The binder covers a mostly helical face of a VHS domain-containing protein from Rhabditida, along with part of its C-terminal tail. This surface mixes leucines and aromatic rings with polar and acidic side chains.

Target: MPIFGEAPSPYDETVEKVTAETCTTENWTLILDICDRVIADQNKGAKLCLLSVKKRLNHRDPHVVLLALSLLDSLWSNCGVAFRREVSSREFSQELSFKATHVSWEHFIDMR

Starting nanobody (VHH): EVQLVESGGGLVQAGGSLRLSCVASGITIGNHIMAWYRQPPGNERDWVATIIAGLGFAADSVKGRFTVSRDNAKNTLYLQMNSLEPEDTATYYCWDFRNRIWGQGTLVTVSS

Co-folded model of the target and the binder:
């Protein structure tokens, strides 16, 4: 249902930048900036940020999806308890479960 | 030096349980994406389960039977395996997505 996942969010531009298919490394400056904005907007920052992340999790390019999962894990670590609570909500955790089980985890196998 | 060391494998009868451990050294694995893979004899390495943002996700073939978890105080990733079947026979490996490293593996043999 696209209305829900397509609504604009003030985090869209930055989240898209850190999850662009051309990214090869994590942009910690931008990731920490996202966290600061989420913490400053205690009432709605987590939900709005996750709306942007959710759009990237729904991307057709699996590389973008994997970058979005990596971003989510970094935000989980850095954006405080309100963010962690929102990630664990029924709505978001069901979508995450679907995406995590359909990621081609074999692409990250390194046989060294 | 960064290492992952799996343990807890062995011989178990069908229907039994094992808990595998993956102890990390040289890194702190809290808040990393971590995963378990397995390599059945004569086959490719298959994804088993991943932990992201404190939430565990498992492949359909083991869903409901295997649970991934992490104890940050012990710097250890776990795989609880219940209701084991002969088809679960494999060498089990842990994988740290962030550092892209494997452990050496622990052999699980499930006899009928």
């Amino acid at each position: 249902m696209p209305i829900f996942g397509e609504a604009p969010s003030p985090y869209d531009e930055t989240v898209e930048k850190v999850t662009a298919e051309t990214c090869t490394t994590e942009n910690w400056t931008l990731i920490l900036d996202i966290c600061d904005r989420v913490i400053a907007d205690q009432n709605k920052g987590a939900k709005l940020c996750l709306l942007s992340v959710k759009k990237r999790l729904n991307h057709r390019d699996p590389h973008v999806v994997l970058l979005a999962l990596s971003l989510l894990d970094s935000l989980w670590s850095n954006c405080g308890v309100a963010f962690r609570r929102e990630v664990s909500s029924r709505e978001f955790s069901q979508e995450l479960s679907f995406k995590a089980t359909h990621v081609s985890w074999e692409h990250f196998i390194d046989m060294r | 030096e960064v290492q992952l060391v799996e343990s807890g494998g062995g011989l178990v009868q069908a229907g039994g349980s094992l808990r595998l451990s993956c102890v990390a050294s040289g890194i702190t694995i809290g808040n990393h994406i971590m995963a378990w893979y397995r390599q059945p004899p004569g086959n490719e390495r298959d994804w088993v389960a991943t932990i992201i943002a404190g939430l565990g996700f498992a492949a359909d073939s083991v869903k409901g039977r295997f649970t991934v978890s992490r104890d940050n105080a012990k710097n250890t990733l776990y795989l609880q395996m219940n209701s084991l079947e002969p088809e679960d026979t494999a060498t089990y490996y842990c994988w740290d997505f962030r550092n892209r490293i494997w452990g050496q593996g622990t052999l699980v043999t499930v006899s009928s």

Residues are numbered sequentially along each chain, not by an antibody scheme. All structures and binding changes here are computed predictions, not observations. Each mutant is compared with the parent sequence, the best design up to that point.

## Mutant 1: F97L

In CDR3, binder F97 rests against target F108. The F97L mutant is predicted to bind worse. Leucine only grazes target L69 and S70, and binder A53 loses its backbone hydrogen bond to target D73. The aromatic pairing is probably missed.

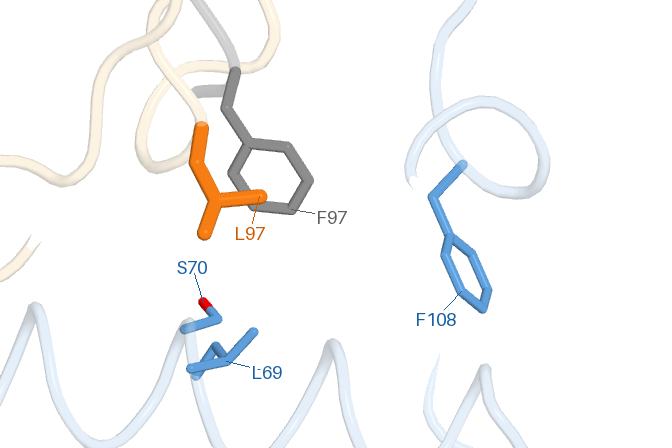
F97L near target L69, S70 and F108, with the old side chain gray, the new one orange and target residues blue. Throughout, dashed lines are the polar contacts of just the one model drawn; the text goes by what most predictions agree on, which may be fewer bonds.

## Mutant 2: H32F

H32, in the binder's CDR1, barely reaches target D73. With H32F, the design is a better predicted binder and becomes the parent sequence. The pose shifts, and phenylalanine packs against target L72, D73, W76 and V87. Burying this largely nonpolar patch apparently outweighs the loss of backbone hydrogen bonds to D73.

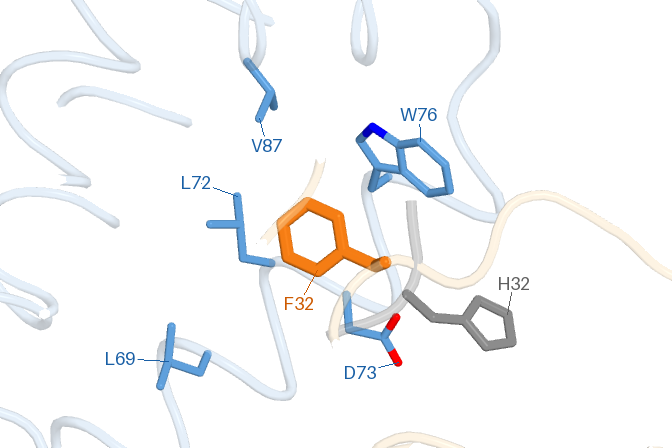
H32F with target L69, L72, D73, W76 and V87.

## Mutant 3: F32L+I33T+F57L+R100H

Binder F32 covers that patch, while I33 contacts target L69 and W105, F57 target S97 and A100, and R100 target R112. The combination is predicted to bind far worse. In a shifted pose, L32 has no steady contact and T33 hardly meets the target, though L57 finds target L96 and S97, and H100 target F108. Lost CDR1 packing is a plausible cause.

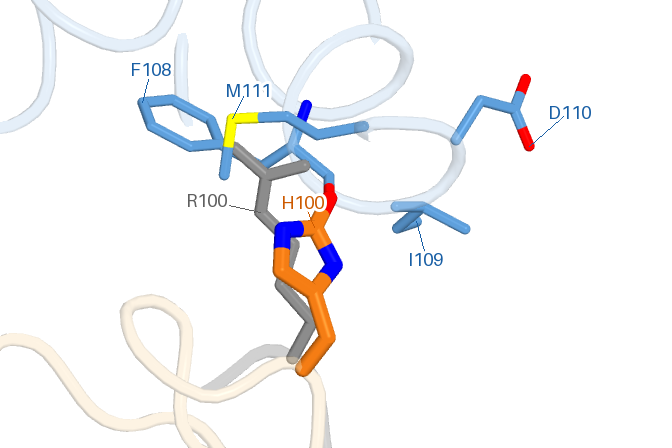
R100H beside target F108, I109, D110 and M111.

## Mutant 4: N31F+F32H+L55E+F97W

Binder N31 has no steady partner, F32 sits on the target's W76 patch, L55 touches target S93 and L96, and F97 target S70. By the model, this mutant is far less likely to bind. No reliable pose emerges, so contacts cannot explain the result.

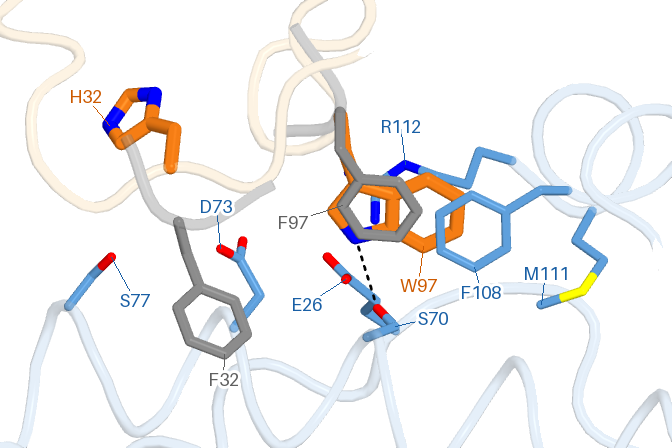
F97W and F32H with target residues including S70, D73 and F108.

## Mutant 5: N31G

This mutation removes the binder's N31 side chain, which has no stable target contact. Predicted binding is about the same, and the parent sequence stays. Glycine makes no contact either, suggesting that the position matters little in this pose.

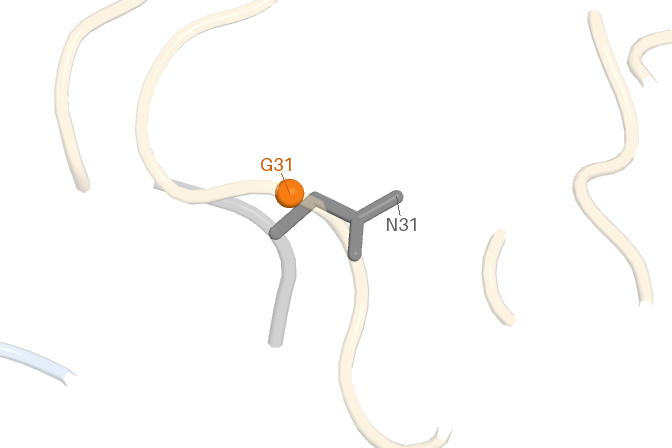
N31G, with no target residue close enough to draw.

## Mutant 6: F32T+I33W+I52Y+R98Y

Besides F32 and I33, this changes binder I52, which lies against target L96 and W105, and R98, which forms a salt bridge with target D73 and a hydrogen bond with S77. The result is a far poorer predicted binder. Its pose is uncertain; crowding and the lost charge pair are only possible explanations.

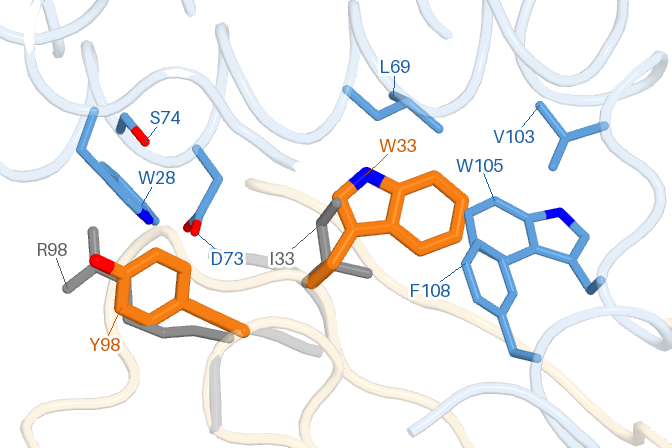
R98Y and I33W overlaid on the parent pose, near target L69, D73 and W105.

## Mutant 7: G30R

Binder G30, in CDR1, makes no lasting contact. G30R is predicted to bind worse. Arginine packs on target W28, but the pose shifts and binder F32 leaves target L72, D73 and W76, which likely costs more than the new contact returns.

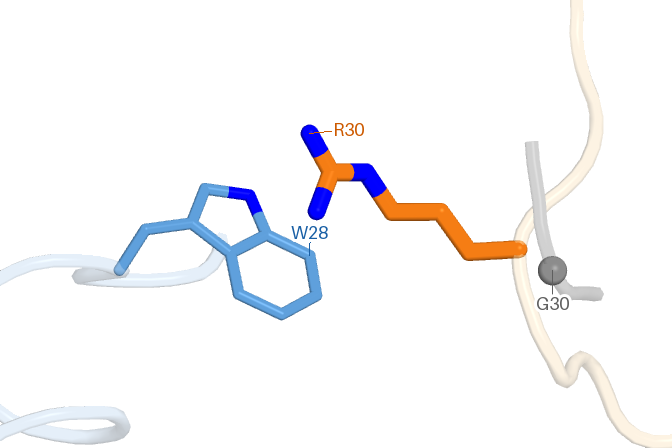
G30R next to target W28.

## Mutant 8: F32Y+I33T+F57M

In the parent, binder F32 covers the target's W76 patch, I33 meets target L69 and W105, and F57 target S97 and A100. The mutant is less likely to bind, by the model. The pose moves and all the replacements merely brush the target. Added hydroxyls may suit these nonpolar surfaces poorly, but no mutation is isolated.

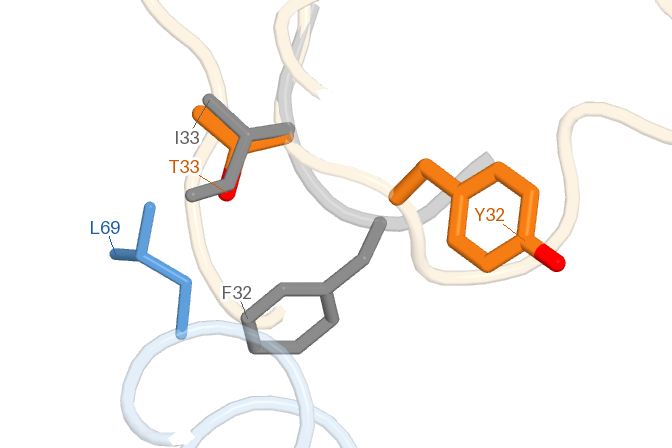
F32Y and I33T with target L69.

## Mutant 9: T50M

Binder T50, in CDR2, packs against target W105. T50M gives a poorer predicted binder. Methionine keeps that contact, but binder W47, L55 and R98 lose theirs with target E106, L96 and S77, respectively. The longer side chain may disturb the surrounding fit.

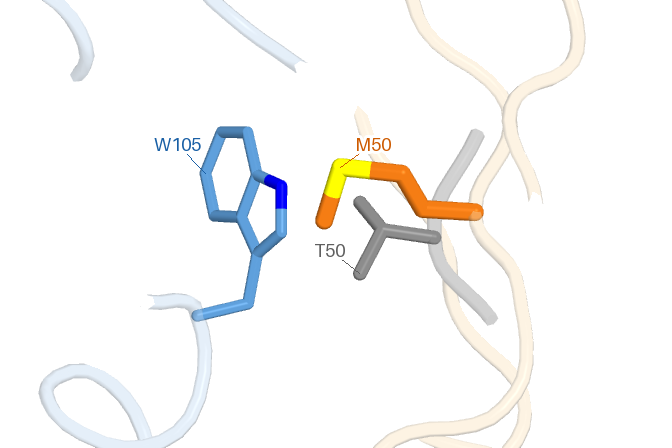
T50M beside target W105.

## Mutant 10: I52W+L55Y+W95Y+F97A

Binder I52 contacts target L96 and W105, L55 target S93 and L96, and F97 target S70, while W95 skims target F108. This mutant is predicted to bind worse. In a different pose, W52 occupies the target's W76 patch and hydrogen-bonds to D73, and Y55 touches target L96. Binder Y95 and A97 contribute little, so filling that patch seems insufficient by itself.

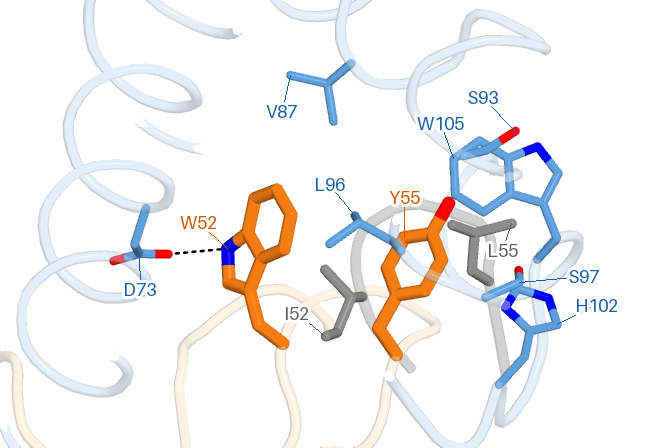
I52W and L55Y with target residues including D73, V87, L96 and W105.

## Mutant 11: F32H+I33L+M34I+F97L

Binder F32 lies on the target's W76 patch, I33 on target L69 and W105, and F97 on target S70; M34 has no steady contact. By the model, this mutant is more likely to bind, and it becomes the parent sequence.

The pose shifts. Binder L33 packs on target S70 and W105, L97 meets target L66, and the A53 backbone hydrogen-bonds to target D73 and W76. Binder H32 and I34 make no steady contact. Only I33L+M34I separates this design from mutant 1, so that pair appears responsible, perhaps through leucine's different shape.

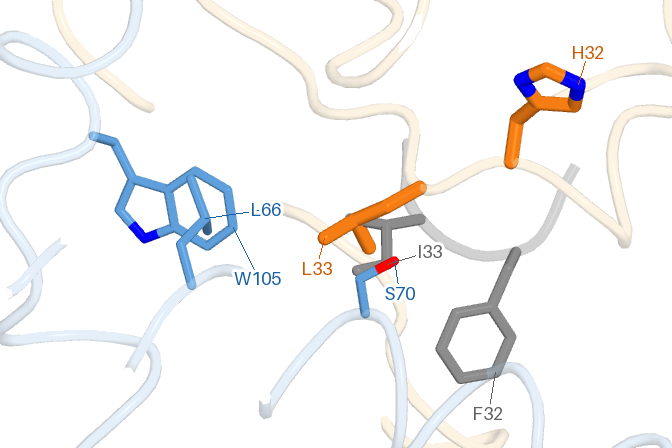
I33L and F32H with target L66, S70 and W105.

## Mutant 12: N31G

Binder N31 now leans on target W28. With N31G, predicted binding is essentially unchanged, and the mutation is not kept. The glycine backbone hydrogen-bonds to target S70 and D73, while binder L33 loses target W105. Gains and losses may cancel.

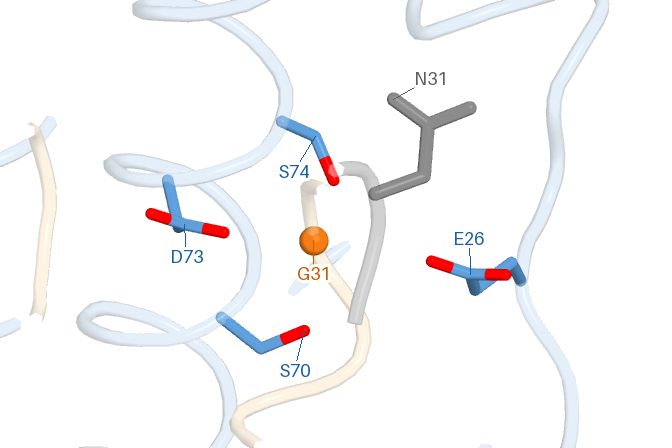
N31G near target E26, S70, D73 and S74.

## Mutant 13: L97F

Binder L97 touches target L66. The L97F mutant is predicted to bind better and takes over as the parent sequence. Phenylalanine keeps L66 and adds target W105 and F108. As mutant 1 also suggests, a ring seems to suit this aromatic neighborhood better than leucine.

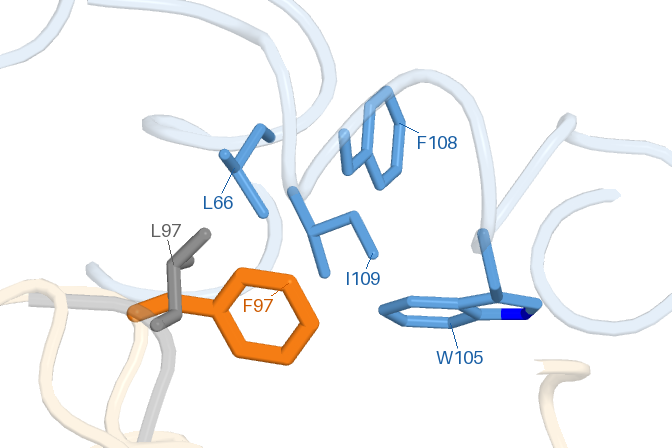
L97F among target L66, W105, F108 and I109.

## Mutant 14: L55K+F57L+A58Y+F97L

Binder F57 spans target L96, S97, A100 and T101, and F97 contacts target L66, W105 and F108. Binder L55 and A58 only skirt the target. The mutant is a far poorer predicted binder. Binder L57 retains just target A100, L97 just target L66, and K55 and Y58 add little. Shrinking both phenylalanines probably removes important packing.

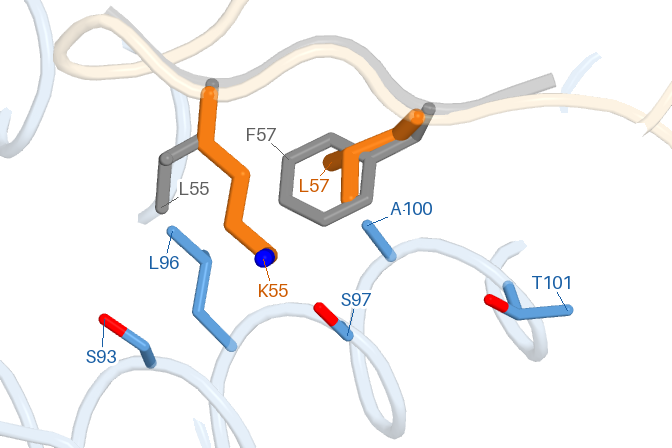
F57L and L55K along target S93, L96, S97, A100 and T101.

## Mutant 15: G30R+N31G+I34M

The binder's G30 backbone hydrogen-bonds to target S77, N31 packs on target W28 and hydrogen-bonds to N78, and I34 has no steady contact. The combination is predicted to bind better and becomes the parent sequence.

In a shifted pose, the G31 backbone hydrogen-bonds to target D73, which R30 barely reaches, and M34 stays off the target. Binder L33 gains target L66 and W105, and Y37 moves from target W105 to H102. Neither G30R nor N31G helped alone in earlier parents, so the gain may depend on the combination or the background.

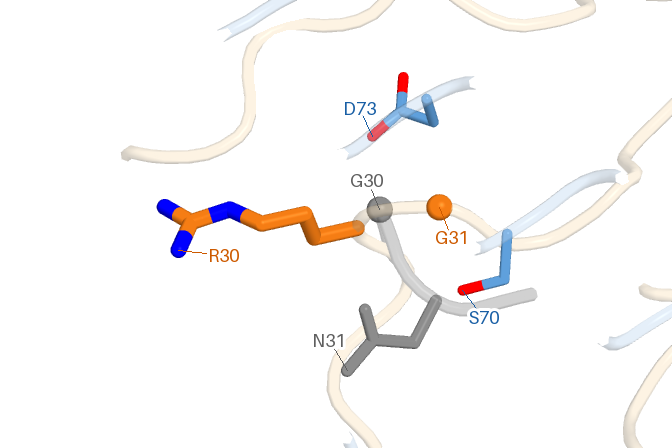
N31G and G30R near target S70 and D73.

## Mutant 16: L33G+F57Y+F97W

Binder L33 packs on target L66, L69 and W105, F57 on target L96, S97 and A100, and F97 on target W105 and M111. This mutant is far less likely to bind, by the model. Binder Y57 keeps the same partners and W97 contacts target L66, W105, F108 and I109, but G33 loses its packing. That gap is a likely cause, although the larger rings may contribute.

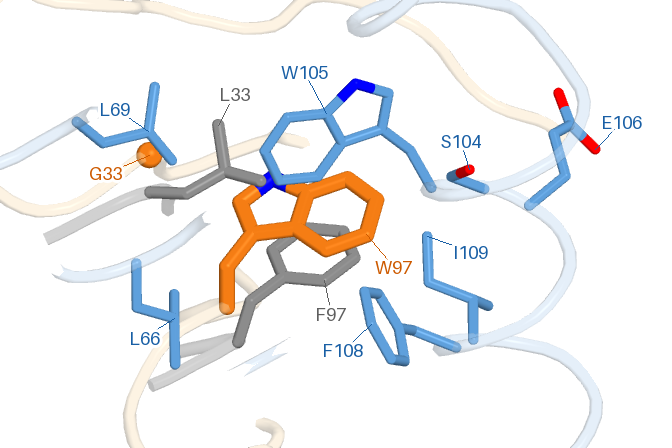
F97W and L33G with target residues including L66, L69, W105 and F108.

## What the target favors

The best design is mutant 15, which differs from the start by G30R+N31G+I33L. It is predicted to bind far better than the start, with a confidently modelled interface.

Final sequence: EVQLVESGGGLVQAGGSLRLSCVASGITIRGHLMAWYRQPPGNERDWVATIIAGLGFAADSVKGRFTVSRDNAKNTLYLQMNSLEPEDTATYYCWDFRNRIWGQGTLVTVSS

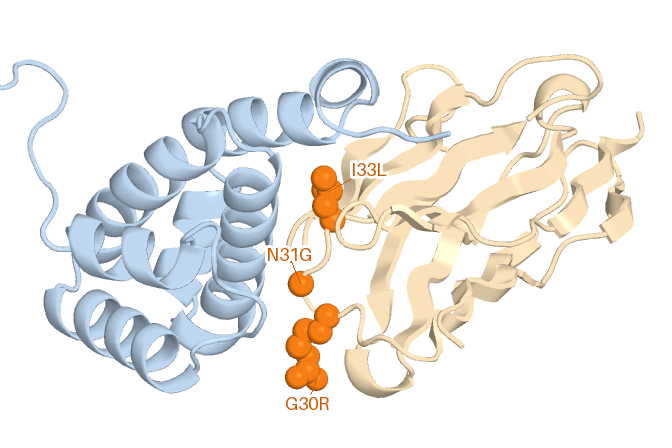
The final complex, with the target pale blue, the binder pale orange and side chains that differ from the start as orange spheres.

The predictions favor nonpolar packing edged by hydrogen bonds. Leucine at binder position 33 covers target L66, L69 and W105, and phenylalanine at 97 meets target W105 and M111. In CDR2, aliphatic I52 and aromatic F57 cover target L96 and A100, while A53 and L55 contact target W76. The binder's G31 backbone bonds to target D73, and small, polar T50 to the backbone of target A100. Framework aromatics Y37, W47 and W102 engage the target around H102 and M111.

The predictions disfavor leucine in place of binder F97 and methionine at 50. Less certainly, since these came in combinations, they discourage glycine or threonine at 33 and replacing F57. Choices at binder positions 30 to 32 appear to depend on the pose, so they are best judged together with the rest of CDR1.